# Antibody design against a T9SS C-terminal target domain

The target, from a bacterial T9SS C-terminal target domain-containing protein: MPIAAELSDPFNPSTQITFSLKENARVSLSVYDVLGRQVASLVDGQMIHGQHTITFDGTTLPSGLYICRLKTDSFSDEIKMLLLK

The starting antibody Fv: VH: QVQLVQSGAEVKETGESLNISCKVSGNSSVRYAISWVRQMPGNGLEWMGRIDLEDSETNYRPSFQGHVTISADKSTSTAYLQWRSLKASDTAMYYCARSAVFNWDGILQFGPFDIWGQGTMVTVSS VL: EIVMTQSPLTLPVTPGAPASISCRSSQSLLDSDGYSYLDWYLQKPGQSPQLLIYLYFNRFSGVPDRFSGSGSGTDFTLKISRVEAEDVGVYYCMQNLKGSDFGQGTRLEIK

Backbone model:
């Protein structure tokens, strides 16, 4: 519930990441490869409560498995994303 | 750039205790685990176990459980491999290696060993 | 523990020739994400191991494109399209799905 990509989806080259905040929070939304290297920073800042949708553009990335991490002061969640070009 | 720097070579006698270290240096923004890998003279690689530097949770290969202790100091980003009483069969090269740690749906998964320490040679004589 | 079996254990190769190393696991390494958790490492003489291939086919940064990985589930192959002198060393497959287990190693030699 905290974070969802459009699941079961290989994507090419873009996908939408949807998450909900129960309260205003400082949010970090970042994407990593399986080596732990950060490949994108999608959000880093204050956000209001409610539902948010952010586009992740994989145009410059190779096909592979990627991990999206949502982090606030009180909460952390991760999802897998599969890029197939 | 992240590096793993291991403590120096050790020459010990059977029955002695030993603690060798693996310090993670450099900038790292992601959660890591440190694995210990043994290579006995003339032999292949053996995974011994790992420690997650975030929560200090350890996992051992069953054959090493009870024979060594893996620990860490989060404040110094250092992992340790410890023996209470060395045996001659502990003579080997010991490597540390890191992997990223990810938690999705409450399940931890681990990346490949992308960075390795230089190795610590341990020689145990009777 | 998953038993990892490599073949051959010693592989003499003429410079410039292709090489192929097989790795078989006692259990499937395929996860529900569609990837097999099989990595390849090279240990050059006198050096620490280094990552070559992860998640059975992905080349690690700086690894030449003459190295490629393939396979499925329990059977995996590392190929070198044209062997060079710097490729000498011991090649290990490793499962990374449930703990980690290495194969016995394959010593690549120039003949």
């Amino acid at each position: 519930m905290p974070i969802a990509a459009e699941l079961s989806d290989p994507f090419n080259p873009s996908t939408q990441i949807t998450f909900s905040l129960k309260e205003n929070a400082r949010v970090s939304l970042s994407v990593y490869d399986v080596l732990g290297r950060q490949v994108a920073s999608l959000v880093d800042g204050q956000m209001i409560h409610g539902q948010h949708t952010i586009t992740f553009d994989g145009t410059t990335l190779p096909s592979g498995l990627y991990i999206c991490r949502l982090k606030t002061d009180s909460f952390s969640d991760e999802i897998k994303m599969l890029l197939l070009k | 750039q992240v590096q793993l720097v291991q403590s120096g070579a050790e020459v010990k006698e059977t029955g002695e205790s030993l603690n060798i270290s693996c310090k993670v240096s450099g900038n790292s923004s992601v959660r890591y685990a440190i694995s210990w890998v043994r290579q006995m003279p003339g032999n292949g690689l053996e995974w011994m176990g790992r420690i997650d530097l975030e929560d200090s949770e350890t996992n051992y290969r069953p054959s090493f459980q009870g024979h060594v202790t893996i620990s860490a100091d989060k404040s110094t980003s250092t992992a340790y491999l410890q023996w209470r009483s060395l045996k001659a069969s502990d003579t080997a090269m010991y490597y540390c290696a890191r992997s990223a740690v990810f938690n999705w749906d409450g399940i931890l998964q681990f990346g490949p060993f992308d960075i390795w320490g230089q190795g610590t040679m341990v020689t145990v004589s009777s | 523990e998953i038993v990892m079996t490599q073949s051959p254990l010693t592989l003499p190769v003429t410079p410039g020739a292709p090489a192929s190393i097989s790795c078989r696991s006692s259990q499937s390494l395929l996860d529900s994400d569609g990837y097999s958790y099989l990595d390849w490492y090279l240990q050059k003489p006198g050096q620490s191991p280094q990552l070559l291939i992860y998640l059975y086919f992905n080349r690690f940064s700086g690894v030449p494109d003459r190295f490629s990985g393939s396979g499925s589930g329990t059977d995996f192959t590392l190929k070198i399209s044209r062997v060079e002198a710097e490729d000498v060393g011991v090649y290990y497959c490793m499962q990374n799905l449930k703990g980690s287990d290495f194969g016995q190693g394959t010593r690549l030699e120039i003949k």

The site spans several strands and neighboring loops, with a hydrophobic patch at Val34, Leu35, Leu65 and Ile67 and charges including Arg37, Arg69, Glu78 and Lys80. Binder residues are labelled heavy or light and numbered sequentially along each chain; all others belong to the target.

Every structure and outcome here is computed, with no experimental check. Each design is built on and compared with the incumbent, the best so far.

## The hydrophobic patch and its borders

Light Leu55Tyr replaces a CDR-L2 leucine resting on Val34 and Leu65. Should the binder carry it, its affinity is predicted to fall. The model finds no dependable placement, perhaps because the larger ring crowds this spot. The incumbent stays.

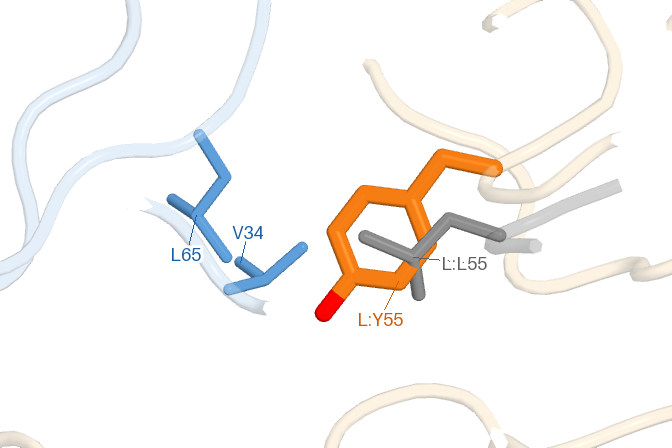
Light Leu55Tyr near Val34 and Leu65, with the old side chain gray, the new one orange and the target blue. Each close-up shows one of several predicted models, with close polar atoms joined by dashes; the discussion ignores those that don't recur across predictions.

Heavy Asn103Thr alters a CDR-H3 residue with a backbone hydrogen bond to Glu78. Predicted binding is flat against the incumbent, which is kept. Threonine preserves the bond, and light Asp33 picks up Leu65. A backbone interaction plausibly depends little on the side chain.

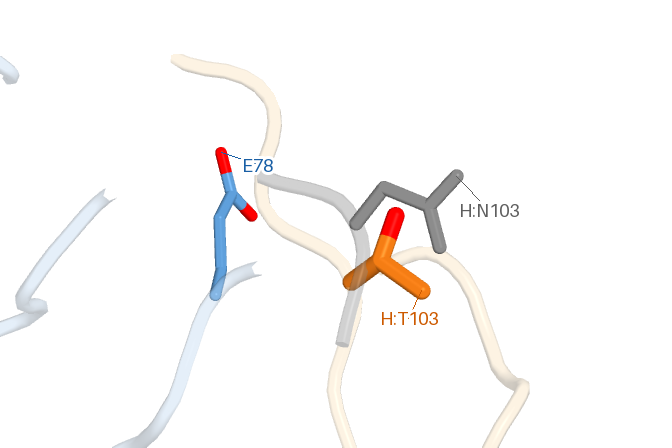
Heavy Asn103Thr beside Glu78.

Heavy Phe102Leu removes a CDR-H3 ring lying against Tyr32, Val34 and Ile67. Binding probably improves, and this design becomes the incumbent. Leucine keeps Val34 and Ile67, while salt bridges form from heavy Arg31 to Glu78 and heavy Glu54 to Arg69. The heavy Asn103 backbone bond and some light-chain packing are lost. A smaller hydrophobe may let the heavy chain settle nearer those charges.

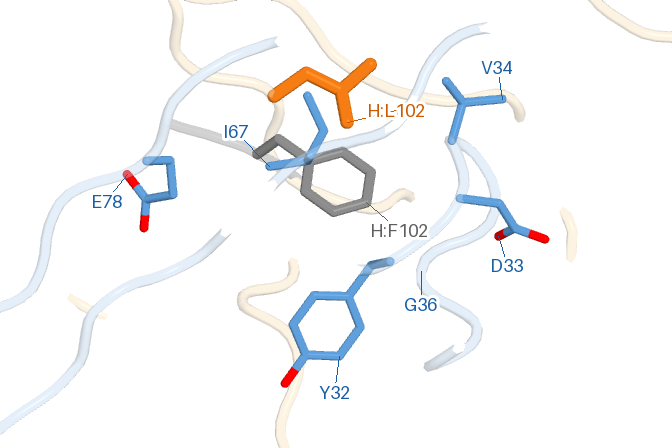
Heavy Phe102Leu with Tyr32, Val34, Ile67 and Glu78.

Light Tyr35Asn shortens a CDR-L1 residue that covers Leu65. The binder's modelled hold is much weaker, so the tyrosine stays. Asparagine makes no lasting contact and is likely too short and polar to cover a leucine.

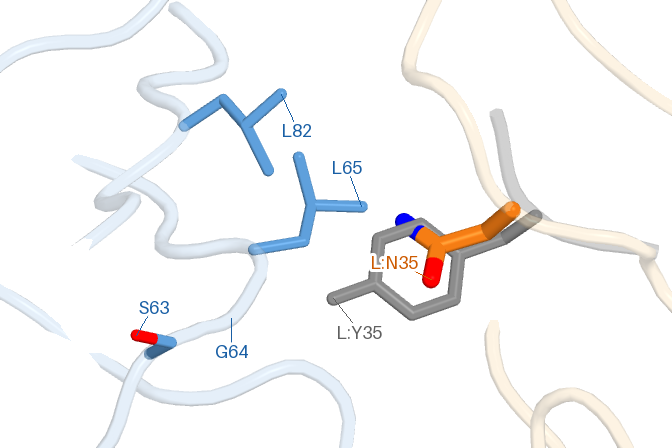
Light Tyr35Asn near Gly64, Leu65 and Leu82.

Heavy Leu102His changes the leucine now sitting on Val34 and Ile67. Should the binder carry histidine, its expected affinity drops sharply, and leucine is retained. No reliable pose emerges, suggesting that this greasy surface tolerates a polar ring poorly.

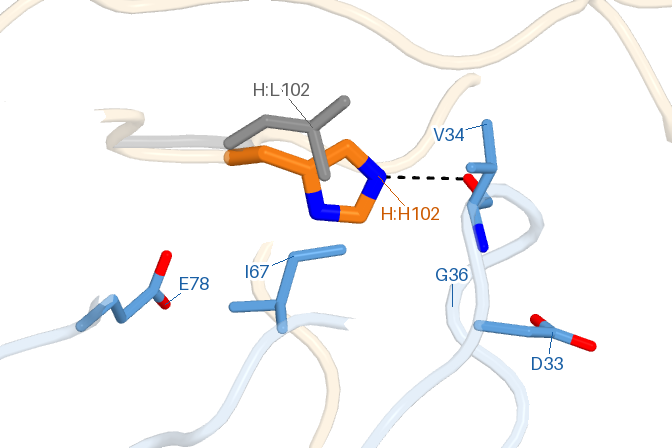
Heavy Leu102His near Val34 and Ile67.

Heavy Tyr32Trp enlarges a CDR-H1 ring that only grazes Gly36. Computed binding is up, making this the incumbent. Tryptophan lies against Gly36, where the absence of a side chain probably leaves room for a broad, flat ring.

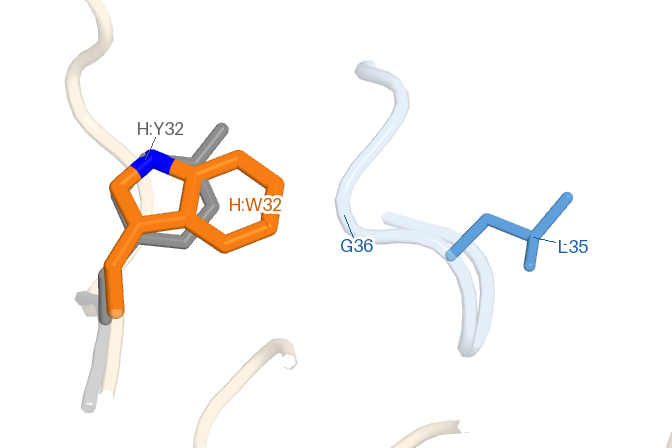
Heavy Tyr32Trp beside Leu35 and Gly36.

## Around Lys80

Light Asp33Arg reverses a CDR-L1 charge that forms a salt bridge with Lys80, in a residue that also touches Leu65. Binding probably deteriorates severely, and the design is dropped. The model cannot place the binder with confidence, consistent with repulsion replacing attraction.

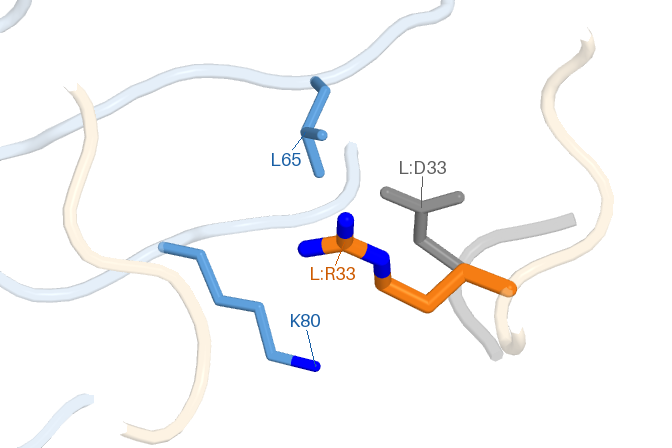
Light Asp33Arg near Leu65 and Lys80.

Light Asp33Ala trims the same Lys80 partner to a methyl group. The predicted hold is far weaker, leaving the incumbent in place. Alanine touches only Leu82. Since it adds neither bulk nor positive charge, the missing salt bridge is the likely cause.

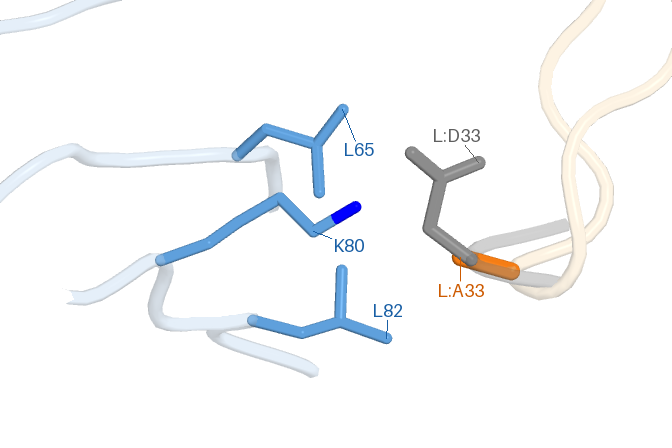
Light Asp33Ala with Leu65, Lys80 and Leu82.

Light Asp33Val exchanges that aspartate for a branched hydrophobe. With valine, affinity is expected to fall steeply, and aspartate stays. Valine and light Tyr35 meet Leu82, and heavy Trp32 reaches Leu35. Together, the replacements here suggest that extra packing cannot substitute for the negative charge.

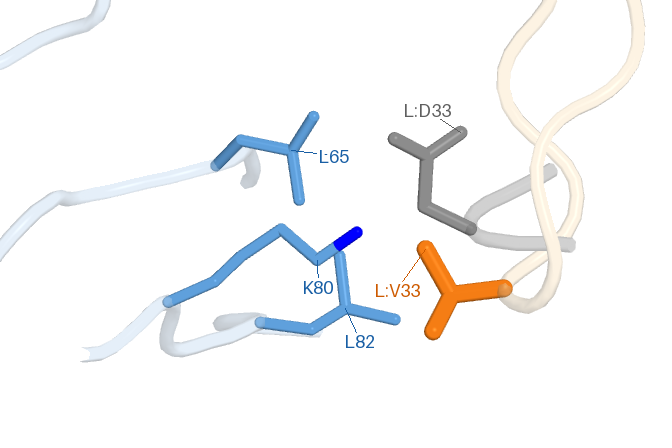
Light Asp33Val with Leu65, Lys80 and Leu82.

Heavy Trp104Asp replaces a large CDR-H3 ring lying on Ile79 and Lys80. Predicted binding rises, and this design takes over as incumbent. Aspartate forms its own salt bridge with Lys80, which heavy Leu102 now touches too, though heavy Ser29 loses a hydrogen bond to Tyr32. Even with light Asp31 and light Asp33 already paired to it, the lysine appears to favor another acid over aromatic cover.

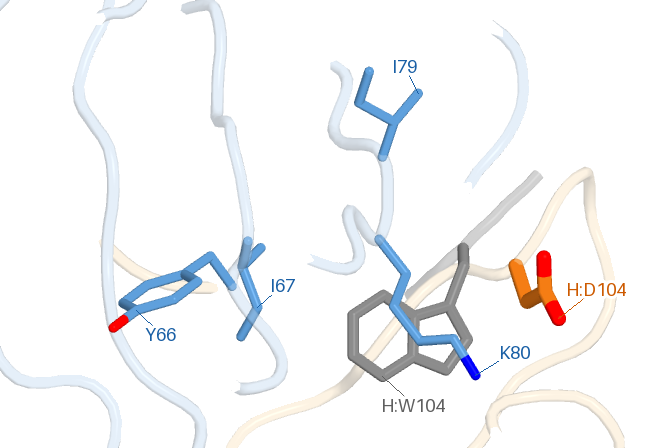
Heavy Trp104Asp with Ile67, Ile79 and Lys80.

## The polar contacts and their neighbors

Heavy Glu54Thr/light Ser61Tyr alters both second CDRs. The glutamate pairs with Arg69 and hydrogen-bonds to Ser76, while the serine hydrogen-bonds to Arg37. Binding probably deteriorates, so neither is kept. Threonine hardly reaches Arg69, tyrosine leans on Leu35 and Arg37, and light Tyr37 gains a hydrogen bond to Lys80. The lost polar pairings may outweigh these gains, but neither replacement is tested alone.

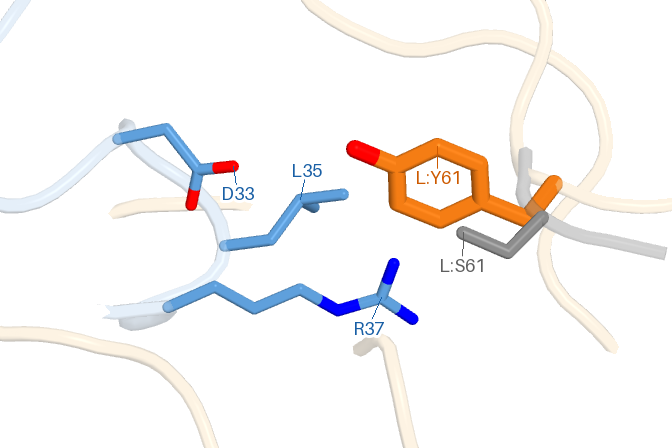
Light Ser61Tyr with Leu35 and Arg37.

Heavy Val101Pro/Asp104Phe changes a CDR-H3 valine that skims Ile67 and the aspartate paired with Lys80. The computed hold is much weaker, and both are discarded. Proline has no stable contact, phenylalanine only brushes Glu78, and the binder shifts, losing CDR-H1 contacts with Tyr32, Gly36 and Arg69. The lost charge, a loop constrained by proline, or both could be responsible.

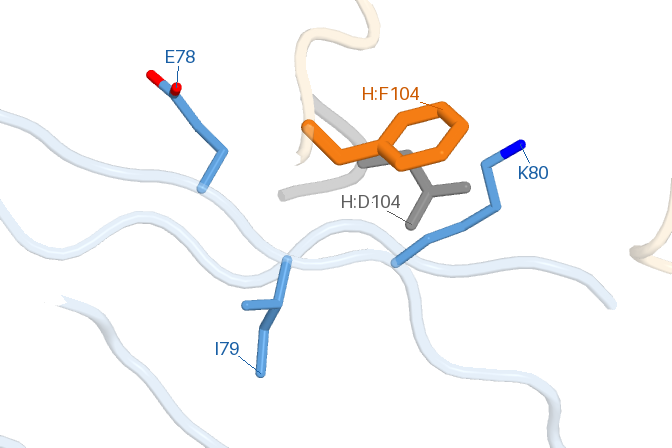
Heavy Asp104Phe near Glu78, Ile79 and Lys80, with the old binder laid onto the new pose.

Light Tyr37Phe removes the hydroxyl from a CDR-L1 residue in faint contact with Leu65 and Lys80. Should the binder lose it, predicted affinity falls greatly, so tyrosine remains. Phenylalanine settles on Leu65, while light Asp33 stops packing against Lys80 and approaches the like charge of Asp9. The hydroxyl may help organize the polar groups around the lysine.

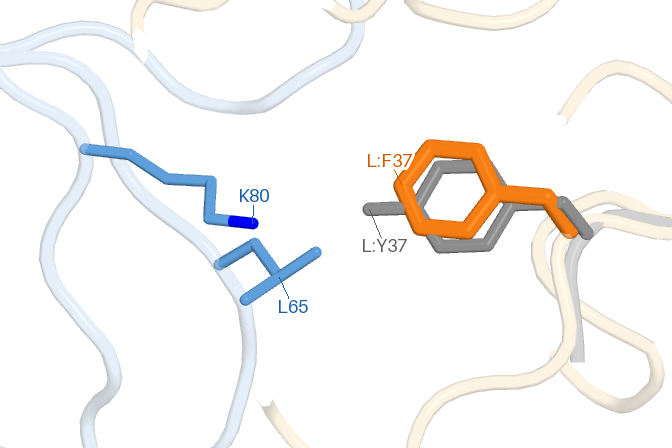
Light Tyr37Phe with Leu65 and Lys80.

## The Val34–Leu35 loop and adjacent strands

Heavy Arg98Thr shortens a residue at the base of CDR-H3 that scarcely meets Leu35. Modelled binding is down, and the incumbent stands. Threonine has no persistent contact, although heavy Asp114 reaches Leu35 and heavy Ser29 regains its bond to Tyr32. These contacts do not explain the decline; the arginine may support the loop's shape.

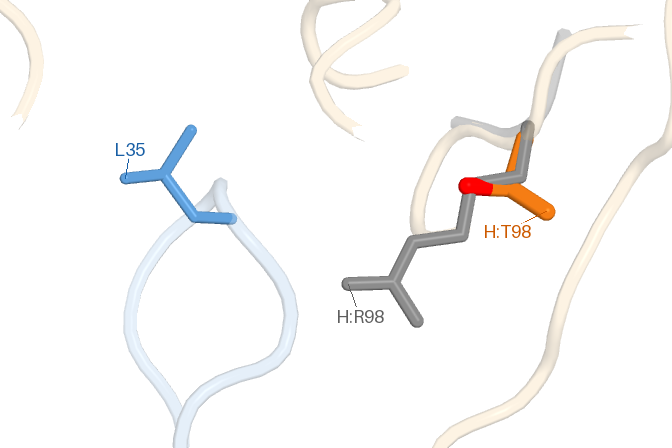
Heavy Arg98Thr near Leu35.

Heavy Ala100Val/Leu102Ile changes two CDR-H3 residues. The alanine lightly touches Val34, Leu35, Gly36 and Ile67, and the leucine rests on Val34, Ile67 and Lys80. Binding probably improves, and the pair enters the incumbent. Valine fits against Tyr32, Val34 and Leu35, and isoleucine keeps the leucine's partners. Backbone hydrogen bonds appear from heavy Ser28 to Lys71 and heavy Arg31 to Tyr32. Fuller packing is a plausible reason, though the credit cannot be divided between the replacements.

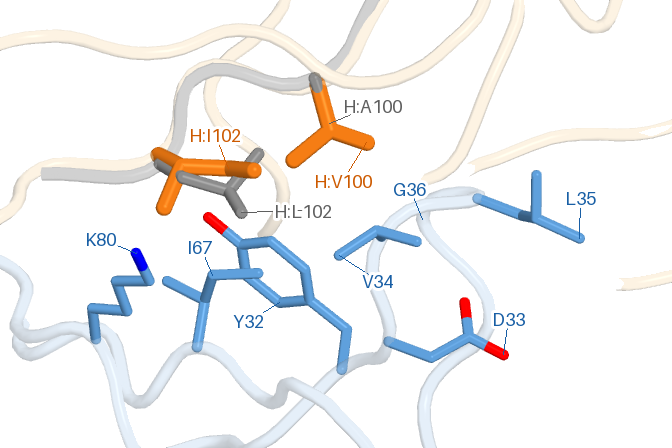
Heavy Ala100Val/Leu102Ile with Tyr32, Val34, Leu35, Ile67 and Lys80.

Light Tyr54Arg puts a charge in place of a framework ring covering Val34 and Leu35. The expected hold is far weaker, and tyrosine is kept. The pose becomes uncertain, likely because a flexible, charged side chain is poor cover for these hydrophobes.

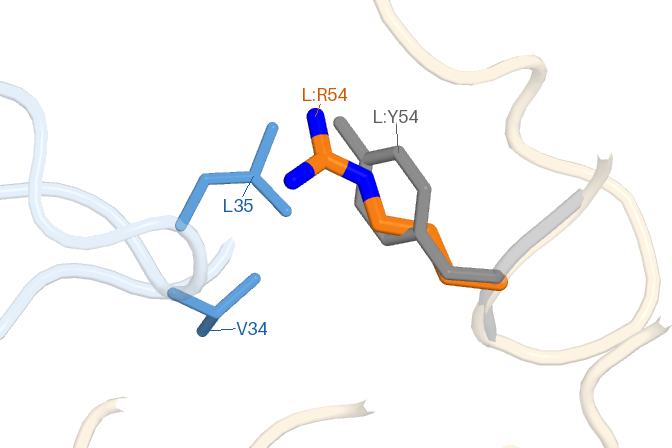
Light Tyr54Arg near Val34 and Leu35, with the variant laid onto the earlier design's pose.

Heavy Ser29Glu lengthens a CDR-H1 residue that has a backbone hydrogen bond to Arg69. With it, affinity is predicted to hold about steady, so the incumbent stays. Glutamate keeps that bond and adds one to the target's Ser28, but forms no salt bridge. An exposed hydrogen bond may gain little over bonding to water.

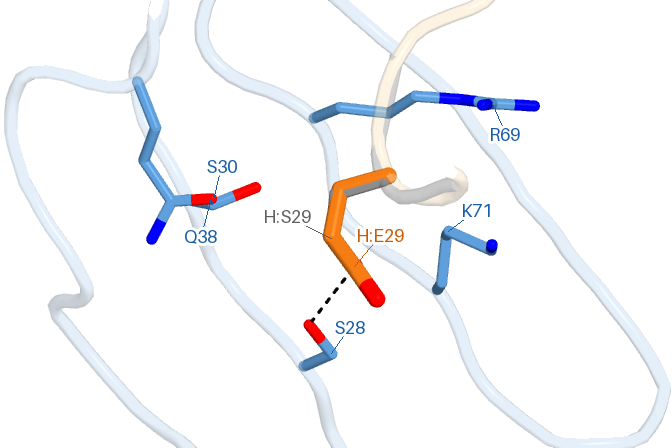
Heavy Ser29Glu with the target's Ser28, Arg69 and Lys71.

Heavy Pro112Lys replaces a CDR-H3 proline nestled against Leu35. Computed binding is sharply down, and proline is retained. No trustworthy pose is found. Lysine probably both loosens the loop and brings charge to a nonpolar contact.

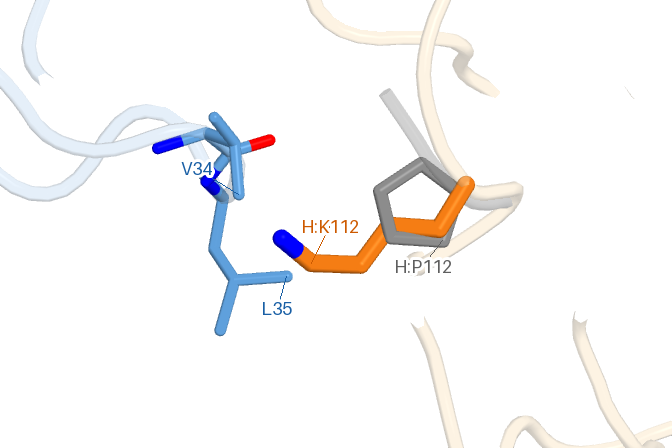
Heavy Pro112Lys near Val34 and Leu35, with the variant laid onto the earlier design's pose.

## What the target wants

The best design overall carries heavy Tyr32Trp/Ala100Val/Phe102Ile/Trp104Asp and the original light chain. It is predicted to bind far better than the start, with a confidently modelled interface.

Its sequence: VH: QVQLVQSGAEVKETGESLNISCKVSGNSSVRWAISWVRQMPGNGLEWMGRIDLEDSETNYRPSFQGHVTISADKSTSTAYLQWRSLKASDTAMYYCARSVVINDDGILQFGPFDIWGQGTMVTVSS VL: EIVMTQSPLTLPVTPGAPASISCRSSQSLLDSDGYSYLDWYLQKPGQSPQLLIYLYFNRFSGVPDRFSGSGSGTDFTLKISRVEAEDVGVYYCMQNLKGSDFGQGTRLEIK

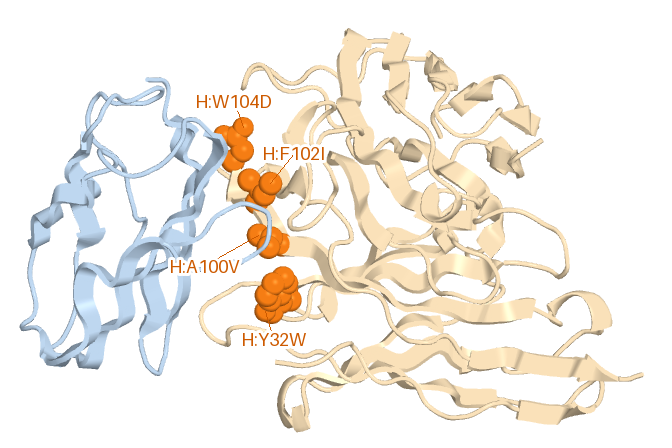
The final complex, with the target pale blue, the binder pale orange and side chains that differ from the start as orange spheres.

The predictions favor closely fitted nonpolar cover for Val34, Leu35, Leu65 and Ile67. That means leucine or isoleucine at heavy 102, proline at heavy 112, leucine at light 55, and tyrosine at light 35 and light 54. Valine at heavy 100 is supported only in combination with isoleucine at heavy 102. Over Gly36, they favor tryptophan at heavy 32.

At Lys80 they favor acids, particularly light Asp33 and heavy Asp104, alongside light Asp31 and the hydroxyl of light Tyr37. Heavy Arg31 and heavy Glu54 complement Glu78 and Arg69, though neither is tested alone. Heavy 29 and heavy 103, which make backbone bonds, each tolerate the polar replacement tried.

The predictions argue against putting charges or small polar groups on the hydrophobic patch, enlarging light Leu55, or removing negative charge near Lys80. They also favor keeping light Tyr37 and heavy Arg98, which appear to matter despite very little direct contact.